# Antibody mutations at the surface of ribosomal protein eL20

The target is archaeal large ribosomal subunit protein eL20: MKAFLVTGSFADPRKEQPFSIEMAAEDEASVREKTLSTIGSRHKMKRWQIKIDKVEEIPADKVESHLVKYQIGA

The starting antibody Fv, with heavy (HC) and light (LC) chains each numbered sequentially: VH: QVQLQQSGAELVRPGASVTLSCKASGYMFIFLEIHWVKQTPVHGLEWIGTIALFHDITAYNQKFKGKAILTAGKSSSTAYMELRSLTSEDSAVYYCTGGLRYEYYWGQGTLVTVSA VL: DVVMTQTPLSLPVSLGDQASISCRSSQSLLDSNGNTYVHWYLQKPGQSPNLLIYKVSNRYSGVPDRFSGSGSGTDFTLKISRVEAEDLGVYFCSQTYGIETTFGGGTKLEIK

In silico complex, binder last:
């Protein structure tokens, strides 16, 4: 498990909603799929309503979320 | 800014159960970590548990396992805590607190009074 | 279980005084990556707690620079260089190690 920072936005009829979240995952492809699947499923959004701007692997010592740090074993 | 709005005060009988709610706004609920904290004069602040949907985490302080049950309604952007088998020891102010990484916002607290 | 011992329980001050509040943990809170998740909160009368300092020494947005945090390992300190009336209330430290969080017992900062 590695740590990633995911930045993006999702479409809202009135206003684009930005997000920035740390995530534990195996690789960048898994990050993208989990982000799209989880946001889409939990907020009933279509994948085209979700824009991922950046996926960046972060070193364990740069992880700010204690939950992500716990998940990657750091 | 994230805002957490908690349900109103509860006056309940011993042995009953109560469900407290914590409605989040100002950020996507799925990304929030929602923590529940008990406050009493005797014990101060005690972490009860954490629910974080995006990370697939539901975790409990061992002291509160069996007492508290954490759930969330994704469509309502609301976290819930059920307190079971209430006794006078459960009389407290209960907070939800939540955020992303280290930016934790606090609800206003819910007073629970357990009285015969 | 990690225990956070906070002292003093009550800290009477005059406005303009320096104040110092201590938290000590029952074990080192330095993780394998050199991080320490110790935070400080202020609960003003009639309010919920508000974040002041995160990860030992980082001031949260909007927190005046008269607040500073320091420490390492087991010993942590919150200092207020010049107490103002808006600073009165109960201060709590917290720690997170793994997934579990514990709090100090609180310090009431009050006018003597």
């Amino acid at each position: 498990m590695k740590a990633f920072l995911v930045t993006g936005s999702f479409a809202d009829p009135r206003k684009e909603q930005p997000f920035s979240i740390e995530m534990a995952a195996e690789d960048e492809a898994s990050v993208r799929e989990k982000t799209l699947s989880t946001i889409g499923s939990r907020h009933k959004m279509k994948r085209w309503q979700i824009k991922i701007d950046k996926v960046e692997e972060i070193p364990a010592d740069k992880v700010e979320s204690h939950l992500v740090k716990y998940q990657i074993g750091a | 800014q994230v805002q957490l709005q908690q349900s109103g005060a509860e006056l309940v009988r011993p042995g009953a159960s109560v469900t407290l709610s914590c409605k989040a706004s100002g950020y996507m609920f799925i990304f929030l970590e929602i923590h529940w904290v008990k406050q009493t004069p005797v014990h101060g602040l005690e972490w009860i548990g954490t629910i974080a949907l995006f990370h697939d985490i539901t975790a409990y302080n061992q002291k509160f396992k069996g007492k508290a049950i954490l759930t969330a309604g994704k469509s309502s952007s609301t976290a819930y805590m059920e307190l079971r088998s209430l006794t006078s020891e459960d009389s407290a102010v209960y907070y939800c607190t939540g955020g992303l990484r280290y930016e934790y916002y606090w609800g206003q607290g819910t007073l629970v009074t357990v009285s015969a | 279980d990690v225990v956070m011992t906070q002292t003093p329980l009550s800290l009477p001050v005059s406005l303009g005084d320096q104040a110092s509040i201590s938290c000590r943990s029952s074990q080192s809170l330095l993780d394998s990556n050199g991080n320490t998740y110790v935070h400080w909160y202020l609960q003003k009368p009639g309010q919920s707690p508000n974040l002041l300092i995160y990860k030992v020494s980082n001031r949260y947005s909007g927190v005046p620079d008269r607040f500073s945090g320091s420490g390492s390992g087991t010993d942590f300190t919150l200092k207020i260089s010049r107490v103002e009336a808006e600073d009165l209330g109960v201060y709590f430290c917290s720690q997170t190690y793994g997934i579990e969080t514990t709090f100090g017992g609180g310090t009431k900062l009050e006018i003597k």

All structures and binding effects here are model predictions, and none has been measured.

## Around target Arg42 and His66

Problem: HC Ile30 touches target Thr38, Arg42 and His43, and HC Leu53 also meets Arg42. HC Tyr102 lies against target Glu64, and LC Ile99 against Leu67 and Tyr70. What does HC I30P/L53V/Y102M with LC I99V do?

Solution: Predicted binding is reduced. The variant cannot be placed reliably, and no single mutation can be blamed.

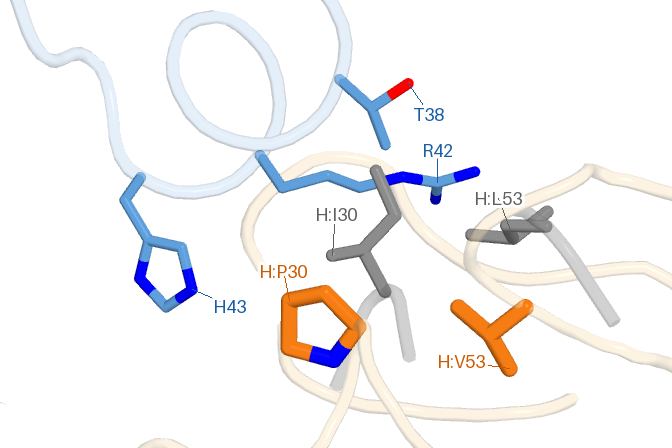
HC I30P/L53V near target Thr38, Arg42 and His43, with old side chains gray, new ones orange and target residues blue. Here and below, any dashes link polar atoms that lie close in one sampled model; the text follows the consensus of the predictions, so the two can differ.

Problem: LC Tyr37 hydrogen-bonds to the target's Val63 backbone and touches His66 and Lys69. How does LC Y37H fare?

Solution: It is predicted to be neutral and is not kept. The histidine only grazes target Glu64, but new hydrogen bonds from HC Glu33 and His55 may compensate.

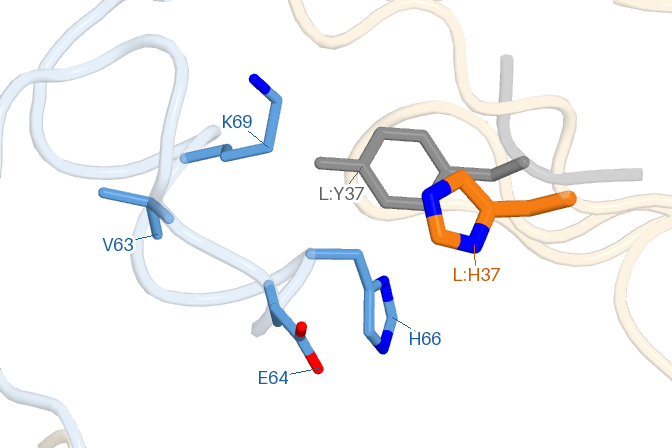
LC Y37H with target Val63, Glu64, His66 and Lys69.

Problem: HC Tyr27 contacts target Phe19 and the Ser20 backbone, while HC Phe31 meets Phe19, Ile21 and Ile39. HC Ile30 rests on the target's Arg42 helix, and HC Glu33 reaches Ser65 and Leu67. What follows from HC Y27F/I30S/F31S/E33N?

Solution: Predicted affinity falls sharply, and no dependable pose emerges. The two serines remove much nonpolar surface, a plausible cause that this step does not isolate.

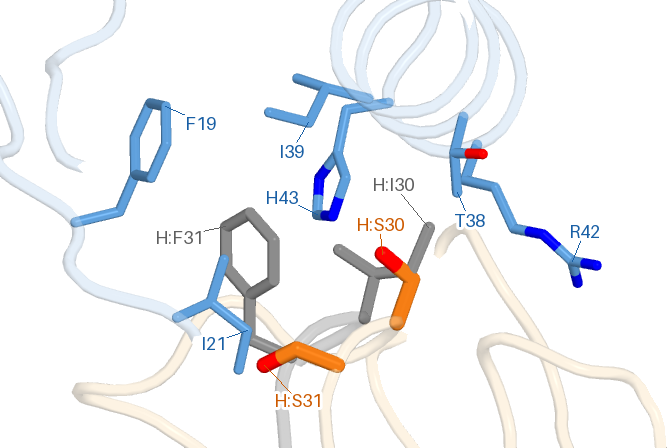
HC F31S/I30S, laid onto the earlier design's pose, with target Phe19, Ile21, Ile39 and Arg42.

Problem: HC Phe29 grazes target His43, HC Leu53 touches Arg42, and LC Gly98 skims His66 and Tyr70. What is the effect of HC F29Y/L53E with LC G98R?

Solution: Predicted binding is essentially unchanged, so the starting design stays. HC Tyr29 hydrogen-bonds to the target's Arg42 backbone, HC Glu53 pairs with its charge, and LC Arg98 remains peripheral. Contacts lost by HC Met28, Lys74 and Arg101 may offset these additions.

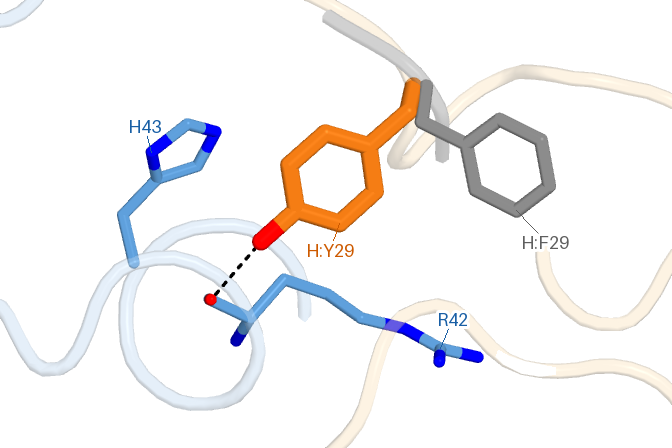
HC F29Y with target Arg42 and His43.

## Nonpolar surfaces

Problem: LC Ile99 sits against target Leu67 and Tyr70. What happens with LC I99K?

Solution: The result is a large predicted loss, with no trustworthy pose. A charged group probably suits these nonpolar neighbors poorly.

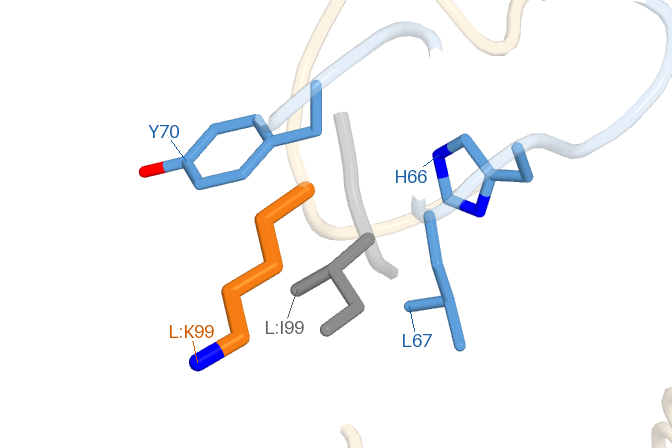
LC I99K with target His66, Leu67 and Tyr70.

Problem: HC Phe31 contacts target Phe19 and Ile21 on a strand and Ile39 on a helix. What does HC F31S do alone?

Solution: It is predicted to be severely damaging, and the complex becomes uncertain. Serine is presumably too small and polar to fill this hydrophobic site. This mutation could by itself explain the earlier loss in the combination that included it.

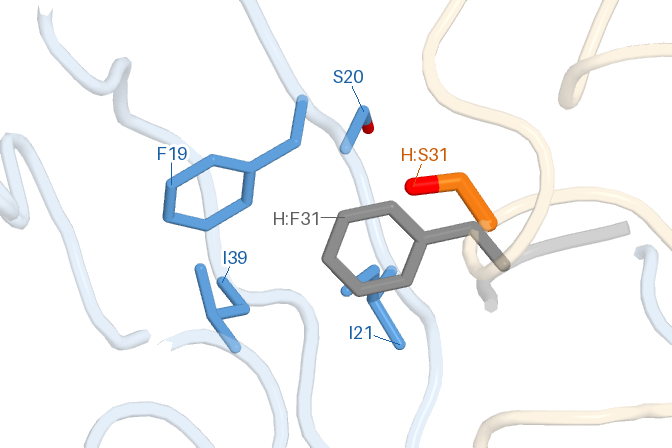
HC F31S with target Phe19, Ser20, Ile21 and Ile39.

Problem: HC Ile57 leans on target Leu67 and Gln71. How does HC I57S compare?

Solution: Predicted affinity falls. The model settles on no firm pose, but the likely cost is the loss of nonpolar cover for target Leu67.

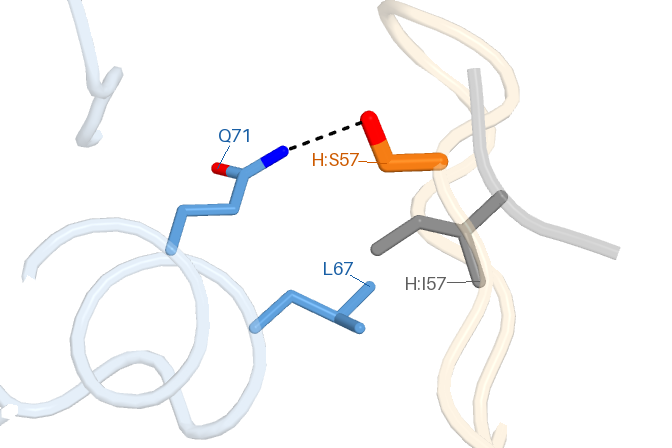
HC I57S with target Leu67 and Gln71.

## The target's C-terminal region

Problem: LC Asn33 touches target Ala60 and Asp61. What comes of LC N33Y?

Solution: Predicted binding is improved, making this the best design so far. The tyrosine keeps target Ala60 and trades Asp61 for Lys69 and Ala74. Its larger ring probably covers surface that asparagine cannot reach.

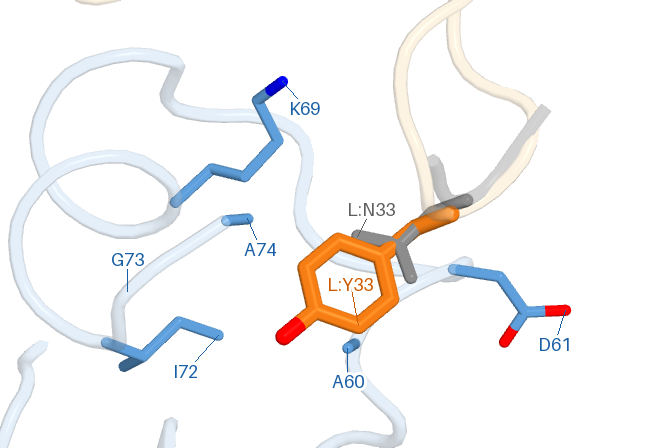
LC N33Y with target Ala60, Asp61, Lys69 and Ala74.

Problem: LC Thr96 rests against target His66. What does LC T96D do to the best design so far?

Solution: It is predicted to be deleterious and is dropped. The aspartate adds a hydrogen bond to target His66, but HC Tyr27 loses target Phe19, and HC Arg101 loses Ser20 and Ser65. Those losses, or the cost of shielding a charge from water, may outweigh the new bond.

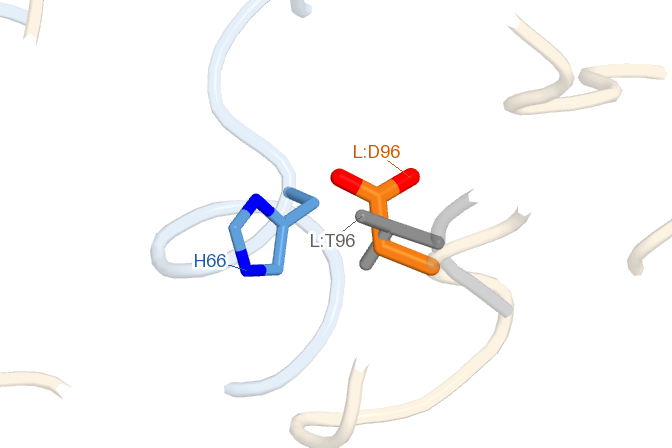
LC T96D with target His66.

Problem: HC Met28 now touches target Phe10 and Ile39, HC Tyr102 meets Glu64, and LC Thr96 meets His66. HC Gly99 has no stable target partner. What about HC M28S/G99R/Y102K with LC T96D?

Solution: A large predicted gain carries all four mutations forward. HC Ser28 hydrogen-bonds to target His43 and touches Gln17, while HC Phe31 takes over Phe10. HC Arg99 hydrogen-bonds to target His66, which LC Asp96 also touches, and HC Lys102 lies against Glu64. Since LC T96D alone lowers predicted binding, the benefit probably comes from the HC mutations or from the combination, perhaps with HC Arg99 balancing the aspartate's charge.

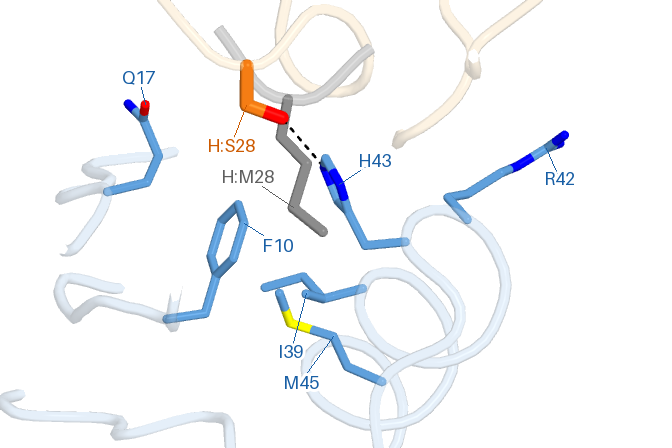
HC M28S with target Phe10, Gln17, Ile39 and His43.

Problem: The backbone of LC Tyr97 hydrogen-bonds to target Lys69. Does LC Y97L matter?

Solution: Predicted binding is reduced. The bond disappears, leucine hardly reaches target Lys69, and LC Asp31 and Tyr33 lose their close contact with it too. The tyrosine may help hold the surrounding loops in position.

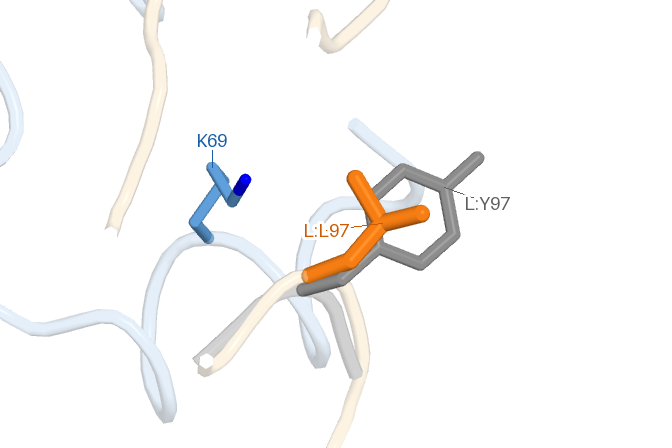
LC Y97L with target Lys69.

Problem: LC Tyr33 now touches target Ala60 and Lys69 and hydrogen-bonds to the Ile72 and Gly73 backbone. What does LC Y33E bring?

Solution: It brings a predicted loss, so tyrosine stays. Glutamate contacts only target Ala60 and Asp61, much as asparagine did. It lacks the ring's broad surface and may be repelled by that aspartate.

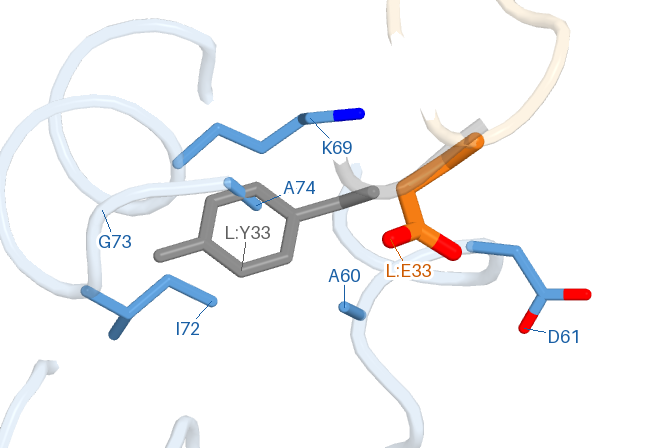
LC Y33E with target Ala60, Asp61, Lys69, Ile72 and Gly73.

## The HC loops and their LC neighbors

Problem: HC Phe31 contacts target Phe10, Phe19, Ile21 and Ile39, and HC Ile57 meets Leu67 and Gln71. LC Asp31 forms a salt bridge with target Lys69, while LC Tyr37 touches His66, Lys69 and the Val63 backbone. How does HC F31P/I57V with LC D31W/Y37F fare?

Solution: Predicted affinity drops steeply. The antibody shifts, with HC Pro31 retaining only target Ile21 and HC Val57 only Leu67. LC Trp31 and Phe37 touch target Lys69, but the salt bridge and the Val63 hydrogen bond are gone. Given the HC F31S result, removing HC Phe31 is the leading suspect.

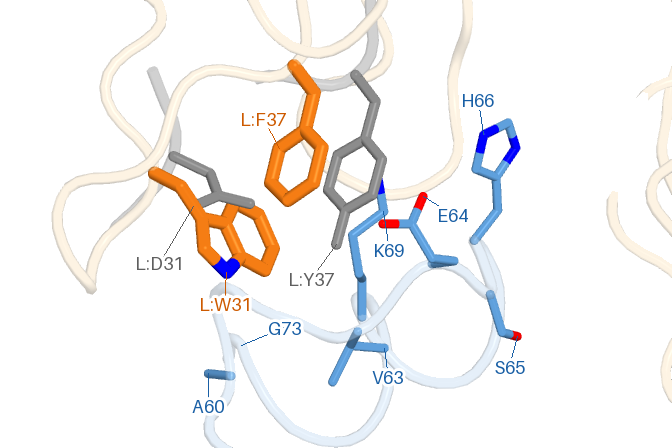
LC Y37F/D31W with target Val63, His66, Lys69 and Gly73.

Problem: HC Leu53 touches target Arg42, HC Ile57 meets Leu67 and Gln71, and LC Val56 makes no lasting target contact. What is the outcome of HC L53D/I57V with LC V56A?

Solution: The set is predicted to be beneficial and becomes the best design so far. HC Asp53 engages target Arg42 through a salt bridge and a backbone hydrogen bond. HC Val57 still covers target Leu67, and LC Ala56 stays out of contact. Charge pairing may contribute, but it is not isolated, and the earlier set containing HC L53E formed a similar bridge without a predicted gain.

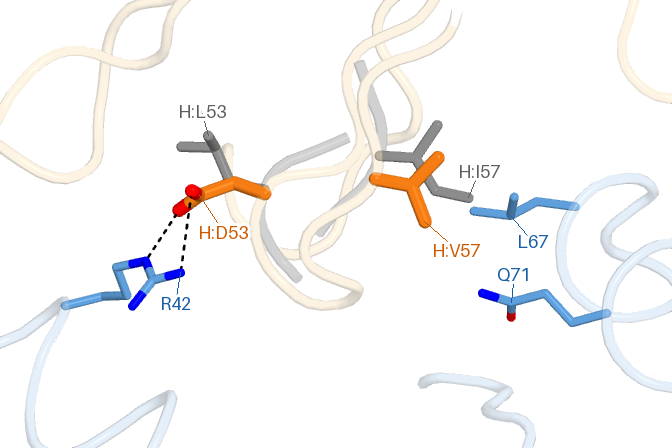
HC I57V/L53D with target Arg42, Leu67 and Gln71.

Problem: HC Ser28 hydrogen-bonds to target His43, and HC Arg101 bonds to Ser20 and touches Leu5. LC Tyr37 meets target Lys69, and LC Asp96 meets His66. What results from HC S28P/R101P with LC Y37H/D96S?

Solution: Predicted binding is greatly reduced. Both HC hydrogen bonds vanish, although LC His37 and Ser96 form new ones to target Asp61 and Lys69. The prolines cannot donate hydrogen bonds and may distort their loops, though their share of the loss is uncertain.

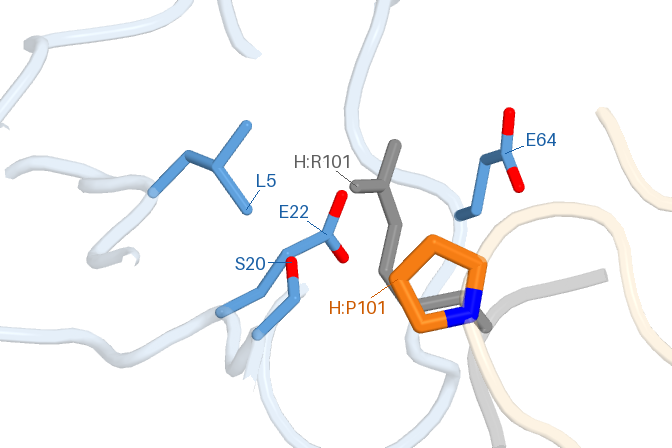
HC R101P with target Leu5, Ser20, Glu22 and Glu64.

Problem: HC Ile30 touches target Arg42, HC Leu100 brushes Ser20, and HC Glu103 has no regular partner. What does HC I30L/L100N/E103K do?

Solution: It is predicted to be damaging. HC Leu30 adds target Thr38 and Ile39, HC Asn100 bonds to the Ser20 backbone, and HC Lys103 stays clear. Salt bridges to target Glu22 and Glu64 appear elsewhere while a few other contacts fade, so the contacts do not readily explain the result.

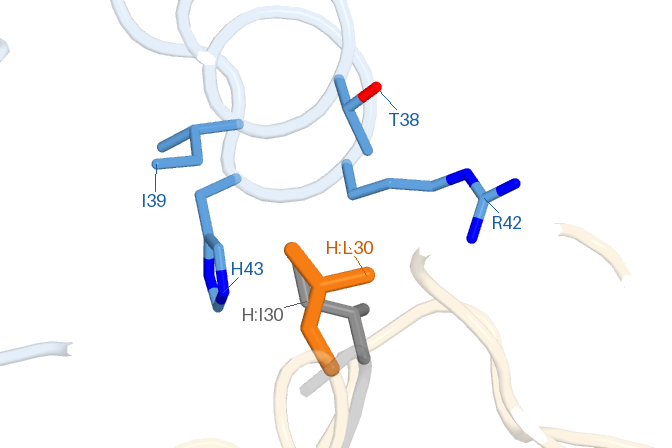
HC I30L with target Thr38, Ile39, Arg42 and His43.

Problem: HC His35 only skirts target His66. What changes with HC H35Y?

Solution: The mutation is predicted to be tolerated but is not adopted. Tyrosine is just as marginal to the interface, which probably explains the lack of effect.

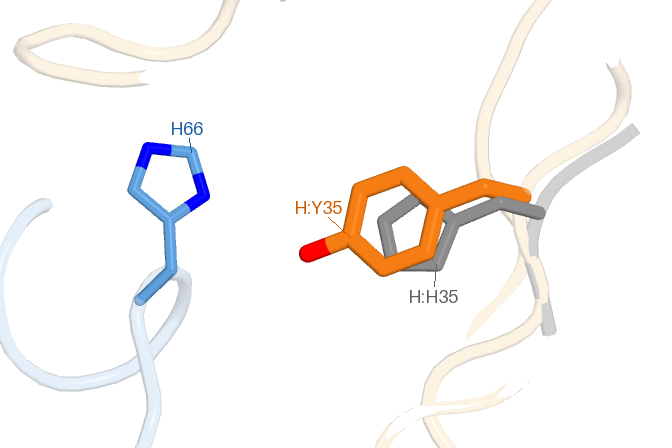
HC H35Y with target His66.

Problem: HC Tyr27 bonds to the target's Ser20 backbone, HC Leu100 lightly contacts Ser20, HC Asp53 pairs with Arg42, and LC Asp31 touches Lys69. What follows from HC Y27T/D53Y/L100T with LC D31G?

Solution: The predicted loss is large. The antibody changes position, neither threonine holds the target, and LC Gly31 loses target Lys69. HC Tyr53 still touches target Arg42 but forms no salt bridge. Several losses probably add together.

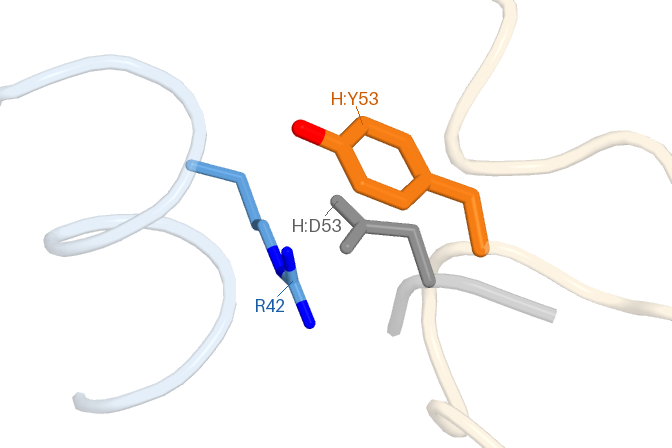
HC D53Y with target Arg42.

## The whole interface

The overall best design carries HC M28S/L53D/I57V/G99R/Y102K and LC N33Y/V56A/T96D. Its predicted binding is greatly improved over the start, and its interface is modelled with confidence.

Its sequence is: VH: QVQLQQSGAELVRPGASVTLSCKASGYSFIFLEIHWVKQTPVHGLEWIGTIADFHDVTAYNQKFKGKAILTAGKSSSTAYMELRSLTSEDSAVYYCTGRLRKEYYWGQGTLVTVSA VL: DVVMTQTPLSLPVSLGDQASISCRSSQSLLDSYGNTYVHWYLQKPGQSPNLLIYKASNRYSGVPDRFSGSGSGTDFTLKISRVEAEDLGVYFCSQDYGIETTFGGGTKLEIK

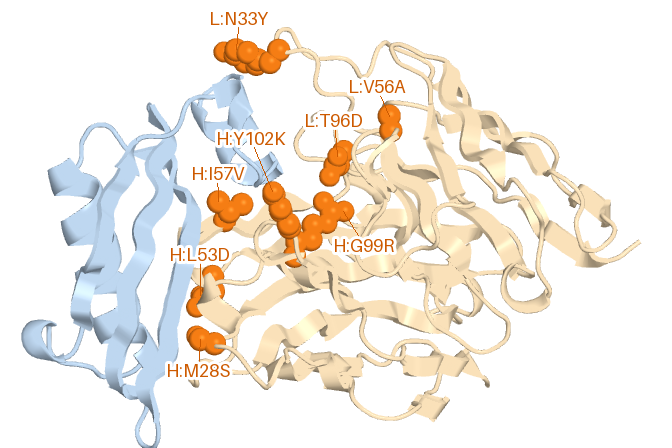
The final complex, with the target pale blue, the binder pale orange and side chains that differ from the start as orange spheres.

The predictions favor a large aromatic at HC 31 to fill the site formed by target Phe10, Phe19, Ile21 and Ile39, with HC Phe54 covering Ile21, Met23 and the neighboring helix. They also favor branched nonpolar residues at HC 57 and LC 99, facing target Leu67 and Tyr70. Tyrosine is preferred at LC 97 and at LC 33, although the latter touches only target Ala60 and Asp61 in the final model.

Polar support comes from HC Asp53 and Asp56 at target Arg42, HC Ser28 at His43, HC Arg99 at His66, HC Lys102 at Glu64, and HC Tyr27 and Arg101 at Ser20. None of these is tested alone, so their individual worth is less certain.

The predictions argue against serine at HC 31 or 57, lysine at LC 99, glutamate at LC 33 and leucine at LC 97. Every combination that introduces proline into an HC loop also lowers predicted binding. Added hydrogen bonds and salt bridges do not guarantee a predicted gain, so each is best judged with its neighbors in place.